The target is a BolA/IbaG family iron-sulfur metabolism protein.

Target sequence: MNQEELQAFLSEKLPDCSIRVSSPDGYHFEAEVVGERFEGMNRVKRQQTVYAVVSHLLADNTVHALSLKVRTPGEL

Starting nanobody, numbered sequentially along its chain: QVQLVESGGGSVQAGGSLRLSCAASGRTVSDLLMAWFRQAPGKERENVAVIMWGGDETYYAESVKGRFTISRDNAKNTVYLQMNSLKPEDTAVYYCAAREFGDTLSFQPSAMDYWGQGTQVTVSS

Computed backbone of the complex, before any changes:
């Protein structure tokens, strides 16, 4: 899996969000997810929202680690 | 400092059930990602089940789906692994592990911050 593939996947699953993904090695990824849907959510709920769509990739070792920055547009 | 203590291991015939317990101290289990791993002789330690921070979301290895259930009892600060329909292939040392809340999710053994000592599970045919 490369960063473009994960970015496309996240964009499909979270269509109302702006998403940027980077990865140096195709196993450890960083993703920035920006969306109004996160307004009023704490960090745990924001992470759970994003992780729920990718957890199978962690479980099958396609992704070894995913680091998230989850923000609202107002927090930029 | 966080300590994890497993119990409930033992010997059982194939088709039987066991429940493992992981008692935590030093942190509240709902604030941690809690996981069970197992290691059979000559094999690498593998993730078996995960229960996520702050919620009841759970994930399982394909080899145990439908047979094993991870759960949390916040009042007892304890995590359980209910193991049903046990097979000889489930024979291993089972470890409780935990990861601090943070911006990174990983189910890899190297990502765990705390480990228990392990408890032996032996399934005889």
């Amino acid at each position: 899996m490369n960063q473009e593939e994960l970015q496309a996947f996240l964009s499909e699953k979270l269509p109302d969000c702006s998403i940027r993904v980077s990865s140096p090695d195709g196993y450890h990824f960083e993703a920035e997810v920006v969306g109004e849907r996160f307004e009023g959510m704490n960090r745990v709920k924001r992470q759970q929202t994003v992780y729920a769509v990718v957890s199978h990739l962690l479980a099958d070792n396609t992704v070894h680690a995913l680091s998230l920055k989850v923000r609202t547009p107002g927090e930029l | 400092q966080v300590q994890l203590v497993e119990s409930g291991g033992g010997s059982v015939q194939a088709g039987g059930s066991l429940r493992l317990s992981c008692a935590a101290s030093g942190r509240t289990v709902s604030d941690l990602l809690m996981a069970w791993f197992r290691q059979a002789p000559g094999k690498e330690r593998e993730n078996v089940a995960v229960i996520m921070w702050g919620g009841d979301e759970t994930y399982y290895a394909e080899s145990v789906k439908g047979r094993f259930t991870i759960s949390r009892d916040n009042a007892k600060n304890t995590v359980y692994l209910q193991m049903n329909s046990l097979k000889p292939e489930d024979t291993a040392v089972y470890y409780c592990a935990a990861r601090e809340f943070g911006d990174t999710l990983s189910f890899q053994p190297s990502a765990m911050d705390y480990w228990g000592q392990g408890t032996q599970v032996t399934v005889s045919s």

All structures and binding effects here are computed, not measured, and could be mistaken.

## Positions 52 and 105

How does M52->W + L105->Y alter the predicted interaction? It is greatly diminished, and the starting nanobody remains the working design.

In CDR2, M52 only grazes the target's Y51. In CDR3, L105 rests against target Y51 and L58, and its backbone hydrogen-bonds to Y51 and L66. The variant has no reliable placement on the target. Crowding by the larger rings is plausible, but either swap could be responsible.

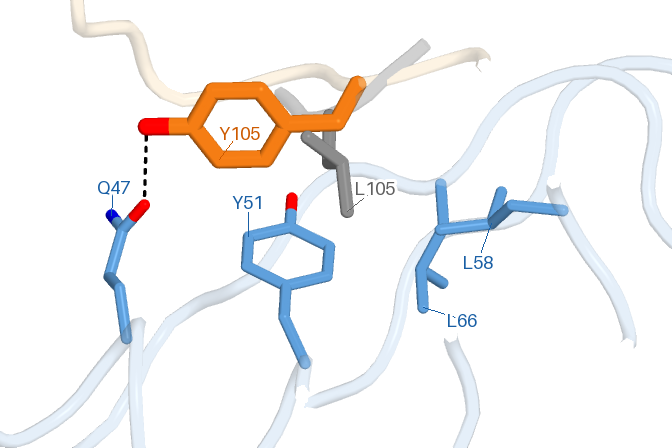
L105->Y near target Y51, L58 and L66, with the old side chain gray, the new one orange and target residues blue. Only one of the repeated predictions is pictured each time, with dashes for its possible hydrogen bonds; the description keeps to bonds found in a majority of the models.

## Position 54

With G54->Y, is the binder expected to hold the target any differently? Yes, it holds on better, and this becomes the working design.

CDR2's G54 has no side chain and merely brushes target Q48. Tyrosine reaches V44 on the target's helical surface, and covering that nonpolar side chain probably explains the gain.

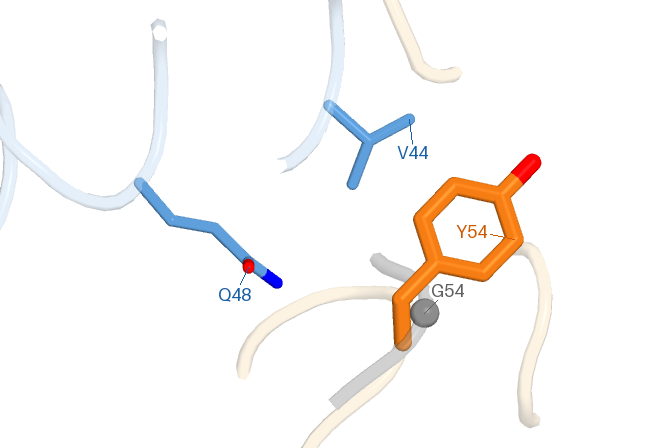
G54->Y near target V44 and Q48.

## Positions 103 and 107

Is predicted binding stronger or weaker with D103->I + F107->M? Much weaker, so both swaps are dropped.

CDR3's D103 forms a salt bridge with target R43 and hydrogen-bonds to Q47, while its backbone bonds to Y51 and L68. The binder's F107 covers target L58 and A59. Isoleucine cannot pair with arginine's charge, and methionine lacks a broad ring. No dependable complex emerges, and the two effects cannot be separated.

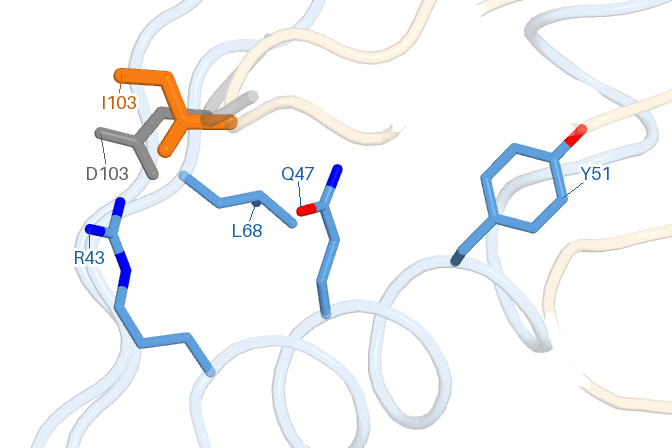
D103->I near target R43, Q47, Y51 and L68.

## Positions 105 and 107

Is L105->A + F107->M predicted to bind more strongly? No, it appears far weaker and is set aside.

The binder's A105 keeps the backbone pairing with target L66 and still touches Y51, but loses L58. Neither it nor D103 retains a backbone hydrogen bond to target Y51. The binder's M107 reaches target Y51 and S55 as well as L58 and A59, and CDR2 gains contacts too. Touching more residues apparently cannot replace the original fit.

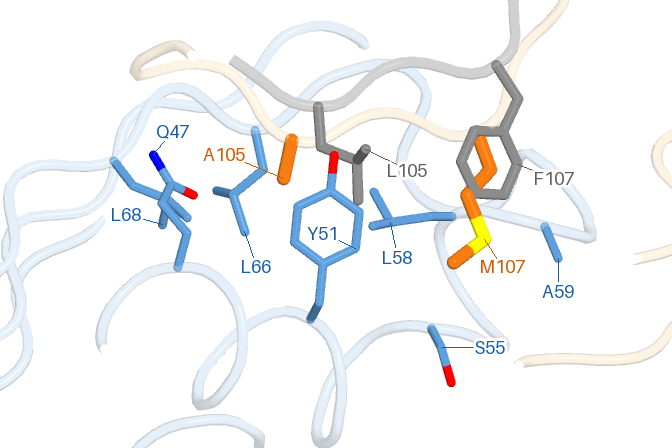
L105->A + F107->M near target Y51, L58, A59 and L66.

## Positions 103 and 107 again

What does D103->N + F107->V do to the modelled interaction? It is sharply diminished, and neither swap is kept.

Asparagine resembles aspartate without the charge, so the salt bridge to target R43 becomes a hydrogen bond. Pairing with target L68 survives, but this position's bonds to Q47 and Y51 disappear. The smaller V107 reaches target L58 but not A59. Lost charge and lost nonpolar coverage may both contribute.

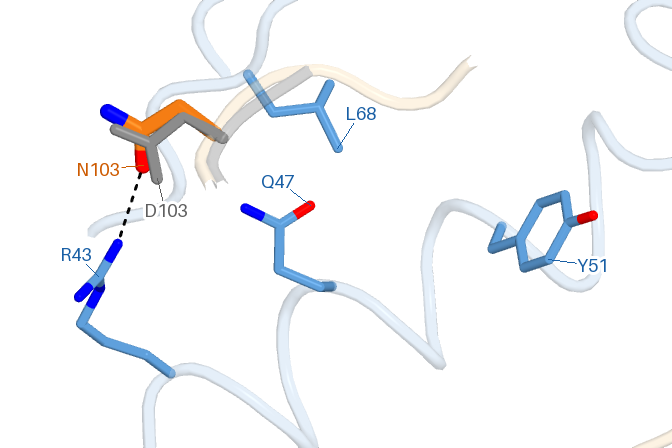
D103->N near target R43, Q47, Y51 and L68.

## Position 55

Does G55->Y change the binder's predicted hold? Not really, so the working design keeps its glycine.

CDR2's G55 makes no lasting contact. Tyrosine lies against target Q48, and the binder's E57 gains a hydrogen bond to the same residue. These additions bring no clear benefit.

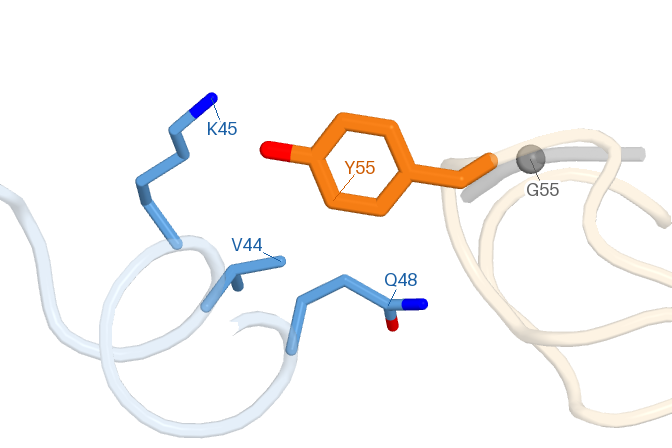
G55->Y near target V44, K45 and Q48.

## Positions 55 and 59

Which word fits the computed binding of G55->Y + Y59->V, stronger or weaker? Stronger, and both swaps enter the working design.

The binder's Y55 now meets target V44, Q48 and Y51 and hydrogen-bonds to Q47. At CDR2 position 59, tyrosine's contact and hydrogen bond with target S55 give way to valine touching target A59. Since G55->Y alone changes little, valine seems to make the difference, perhaps by letting the loop settle more comfortably against the helix.

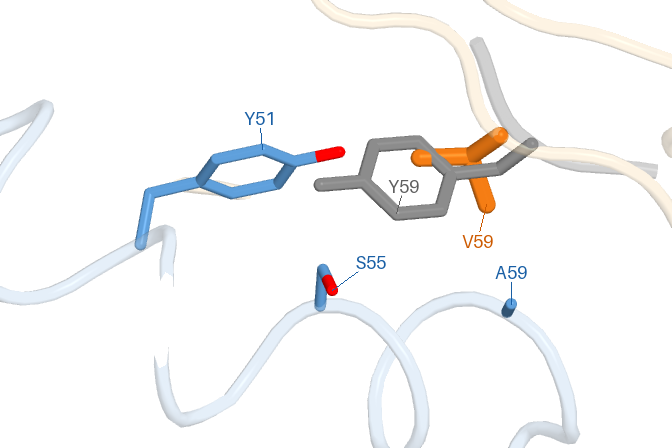
Y59->V near target Y51, S55 and A59.

## Positions 107 and 108

Should we expect F107->L + Q108->T to bind more strongly? No, it appears much weaker, and the working design stands.

In CDR3, leucine keeps F107's contacts with target L58 and A59 but loses Y51. Q108 hydrogen-bonds to N61 and leans on H64, both in a target loop, whereas the shorter threonine hardly reaches either. Both swaps reduce reach, and either could account for the drop.

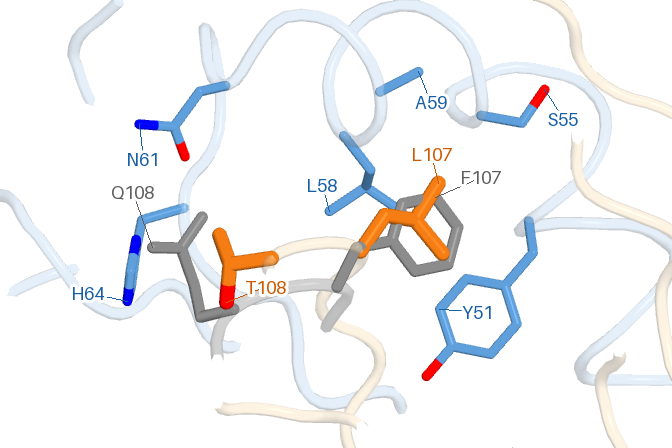
F107->L + Q108->T near target Y51, L58, A59, N61 and H64.

## Position 106

How does S106->L affect the computed interaction? It is strongly diminished, so serine stays.

CDR3's S106 hydrogen-bonds to the backbone of target H64 and touches A65. Leucine keeps the A65 contact but has no hydroxyl to make the bond. This spot by the target's strand seems to suit a small polar side chain.

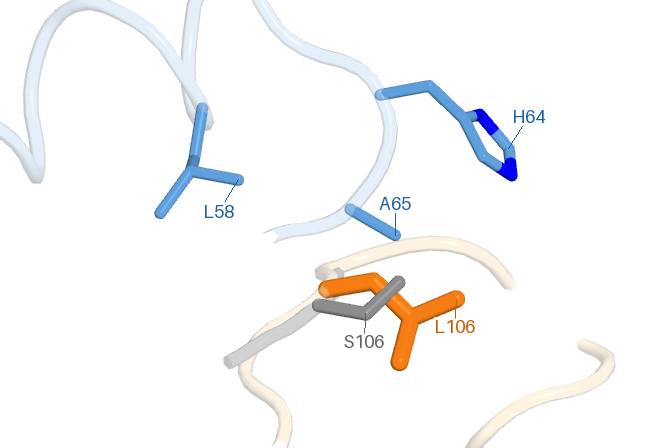
S106->L near target L58, H64 and A65.

## Position 107

If we swap in F107->P, does the modelled hold change? Yes, the binder loses much of it, and the swap is discarded.

The ring of F107 spans target Y51, L58 and A59, and with proline the binder finds no convincing position. Proline removes that nonpolar cover and constrains the backbone, so the loss may reflect loop shape as well as missing contact.

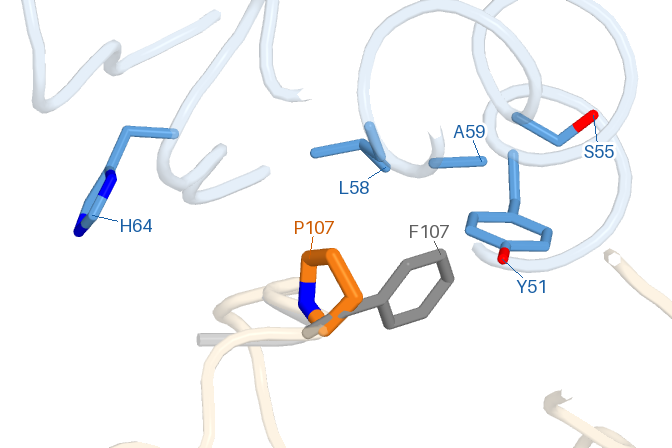
F107->P near target Y51, L58 and A59.

## Positions 53 and 106

Stronger or weaker: what is the prediction for W53->Y + S106->M? Far weaker, and neither swap carries forward.

CDR2's W53 lies against target Q47 and hydrogen-bonds to it, while Y53 instead bonds through its backbone to target Q48. The binder's M106, like leucine earlier, touches target A65 but loses the bond to H64. That repeated loss is a likely contributor, though the swap at 53 may also cost something.

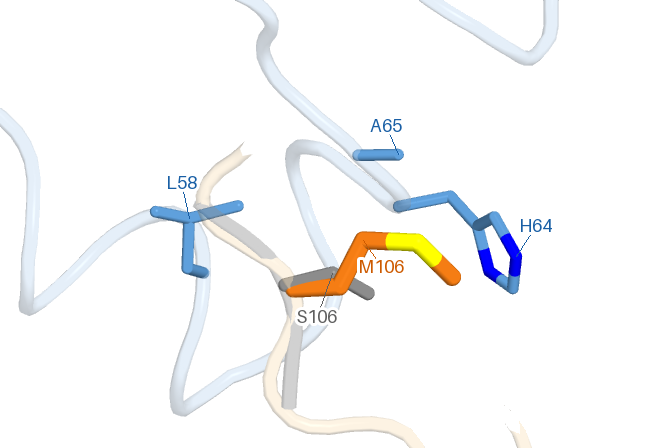
S106->M near target L58, H64 and A65.

## Positions 57 and 59

Is E57->Q + V59->W predicted to tighten binding? No, binding appears much weaker, and the working design is unchanged.

CDR2's E57 rests against target Y51, whereas glutamine only skims Q48, Y51 and A52. Tryptophan at binder position 59 touches target A59 just as valine does, adding bulk without a new partner. The lost Y51 contact, the lost charge or the bulk could be responsible.

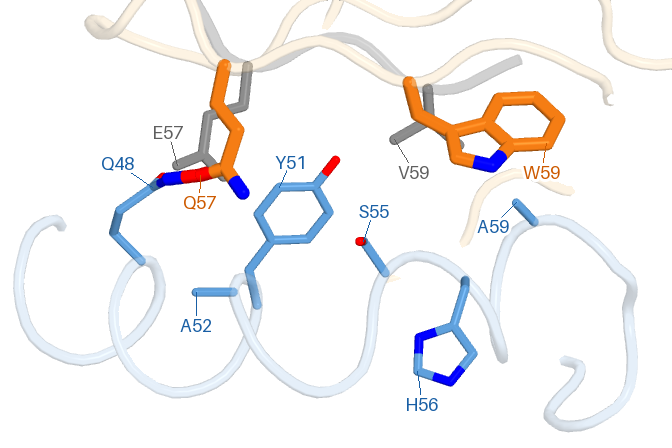
E57->Q + V59->W near target Q48, Y51, A52 and A59.

## Position 108

How does Q108->N change the predicted interaction? It is greatly diminished, so glutamine stays.

Asparagine offers the same amide on a side chain one carbon shorter. It still touches target H64 but loses the hydrogen bond to N61. As with threonine, the likely problem is reach: a polar group has to arrive at the right distance.

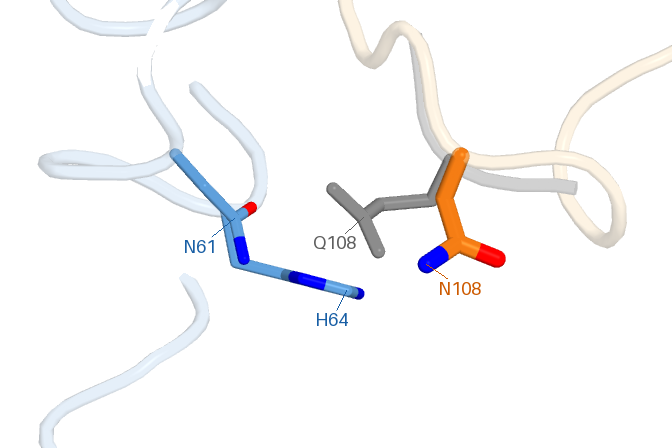
Q108->N near target N61 and H64.

## Positions 101 and 107

With F101->R + F107->T, is the binder's hold expected to differ? Yes, it loosens greatly, and both swaps are dropped.

CDR3's F101 lies across target R43, V44 and Q47. Arginine only grazes V44, and its charge may be unwelcome near R43. The binder's T107 hydrogen-bonds to the backbone of target L58 but gives up the nonpolar contacts with Y51, L58 and A59. Two aromatic rings go at once, so neither can be singled out.

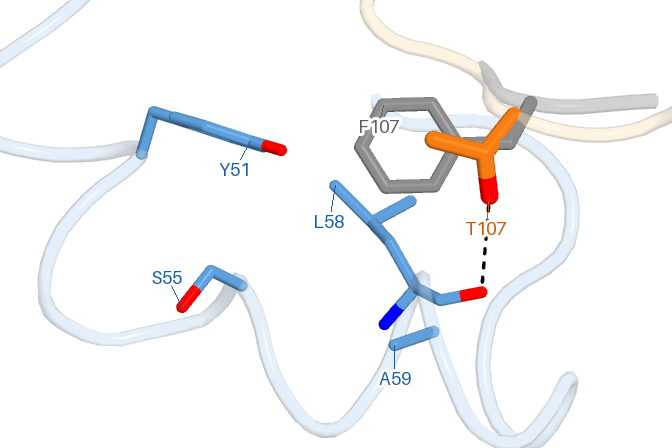
F107->T near target Y51, L58 and A59.

## Positions 57 and 59 again

Does E57->M + V59->Y give stronger or weaker modelled binding? Weaker, so the working design keeps E57 and V59.

Methionine trades contact with target Y51 for Q48 and A52. The restored tyrosine touches target S55 instead of A59, without its earlier hydrogen bond. This fits a preference for a small residue at binder position 59, although the swap at 57 clouds the comparison.

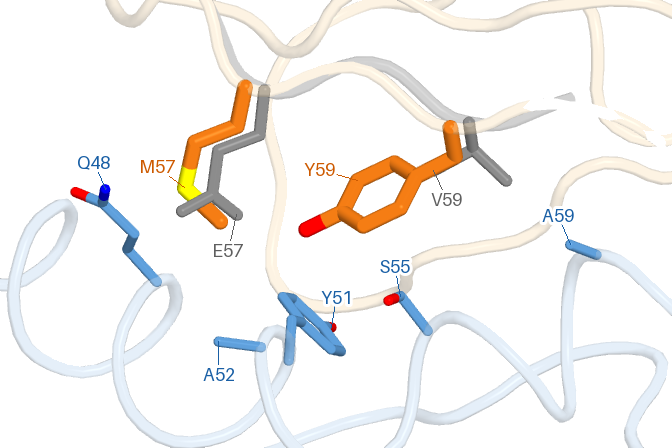
E57->M + V59->Y near target Q48, Y51, A52, S55 and A59.

## Positions 101 and 104

Is F101->W + T104->S computed to bind more strongly? No, it appears weaker and is not adopted.

Tryptophan keeps the contacts with target R43, V44 and Q47 and adds a hydrogen bond to Q47. Further along CDR3, serine still touches target S67 but lacks threonine's hydrogen bond to it. Threonine's methyl may help orient its hydroxyl, or tryptophan may fit less well than its contacts suggest.

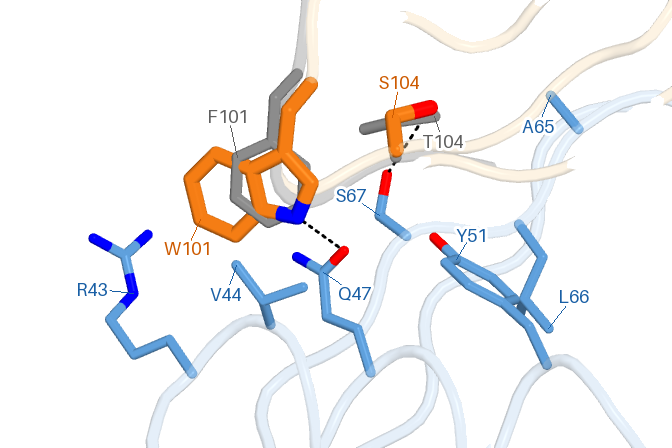
F101->W + T104->S near target R43, V44, Q47 and S67.

## Position 55 again

What does Y55->G do to the predicted interaction? It leaves it about the same, and the working design retains tyrosine.

Glycine gives up contacts with target V44, Q47 and Y51 and only brushes Q48. Meanwhile, the binder's W53 gains a backbone hydrogen bond to target Q48 and V59 touches target S55, which may compensate. With the ring dispensable, the earlier gain seems to belong mainly to Y59->V.

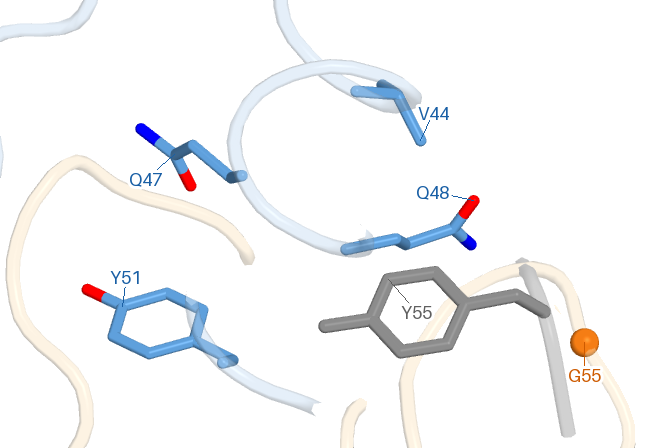
Y55->G near target V44, Q47, Q48 and Y51.

## Positions 99 and 101

If we swap in R99->Q + F101->Y, does the predicted hold change? Yes, the binder holds on better, and both swaps are kept.

Neither residue at CDR3 position 99 makes sustained contact with the target. Y101 preserves the ring's contacts with target R43, V44 and Q47 and adds hydrogen bonds to R43 and Q47. Its hydroxyl is a plausible source of the gain, but an indirect effect of removing the charge at 99 remains possible.

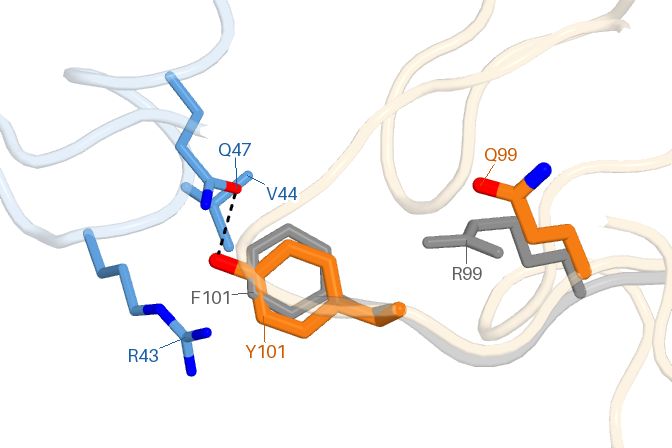
R99->Q + F101->Y near target R43, V44 and Q47.

## What this target wants

The best design overall carries G54->Y + G55->Y + Y59->V + R99->Q + F101->Y. It is predicted to bind far better than the starting nanobody, with a confidently modelled interface.

Final sequence: QVQLVESGGGSVQAGGSLRLSCAASGRTVSDLLMAWFRQAPGKERENVAVIMWYYDETVYAESVKGRFTISRDNAKNTVYLQMNSLKPEDTAVYYCAAQEYGDTLSFQPSAMDYWGQGTQVTVSS

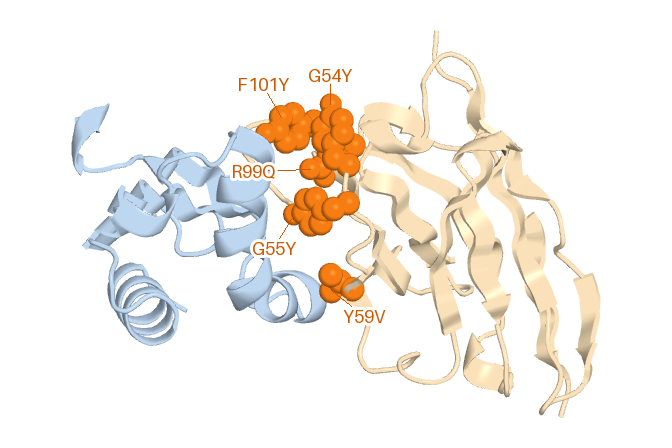
The whole final complex, with the target pale blue, the binder pale orange and side chains that differ from the start as orange spheres.

The predictions favor preserving CDR3 from 103 to 108, where the backbones of D103 and L105 pair with the target's strand at L68 and L66. The favored side chains are an acid at 103 for target R43, threonine at 104 for S67, leucine at 105 for Y51 and L58, and phenylalanine at 107 for L58 and A59. Single swaps give the clearest support for a small hydroxyl at 106, bonding to target H64's backbone, and glutamine's full length at 108, reaching target N61. The case for 103 to 105 rests on paired swaps.

Against the target's helical surface, the predictions favor tyrosine at binder position 54 to cover V44, and a compact valine at 59. Tyrosine at 101, tested only with Q99, offers both a ring and a hydroxyl to the patch around target R43 and Q47. The binder's Y55 appears optional.

The modelled results argue against bulky nonpolar residues at binder position 106, shorter side chains at 108 and proline at 107. Less directly, they discourage any other loss of the ring at 107, removing the charge at 103, resizing L105, or placing arginine at 101 or a large ring at 59.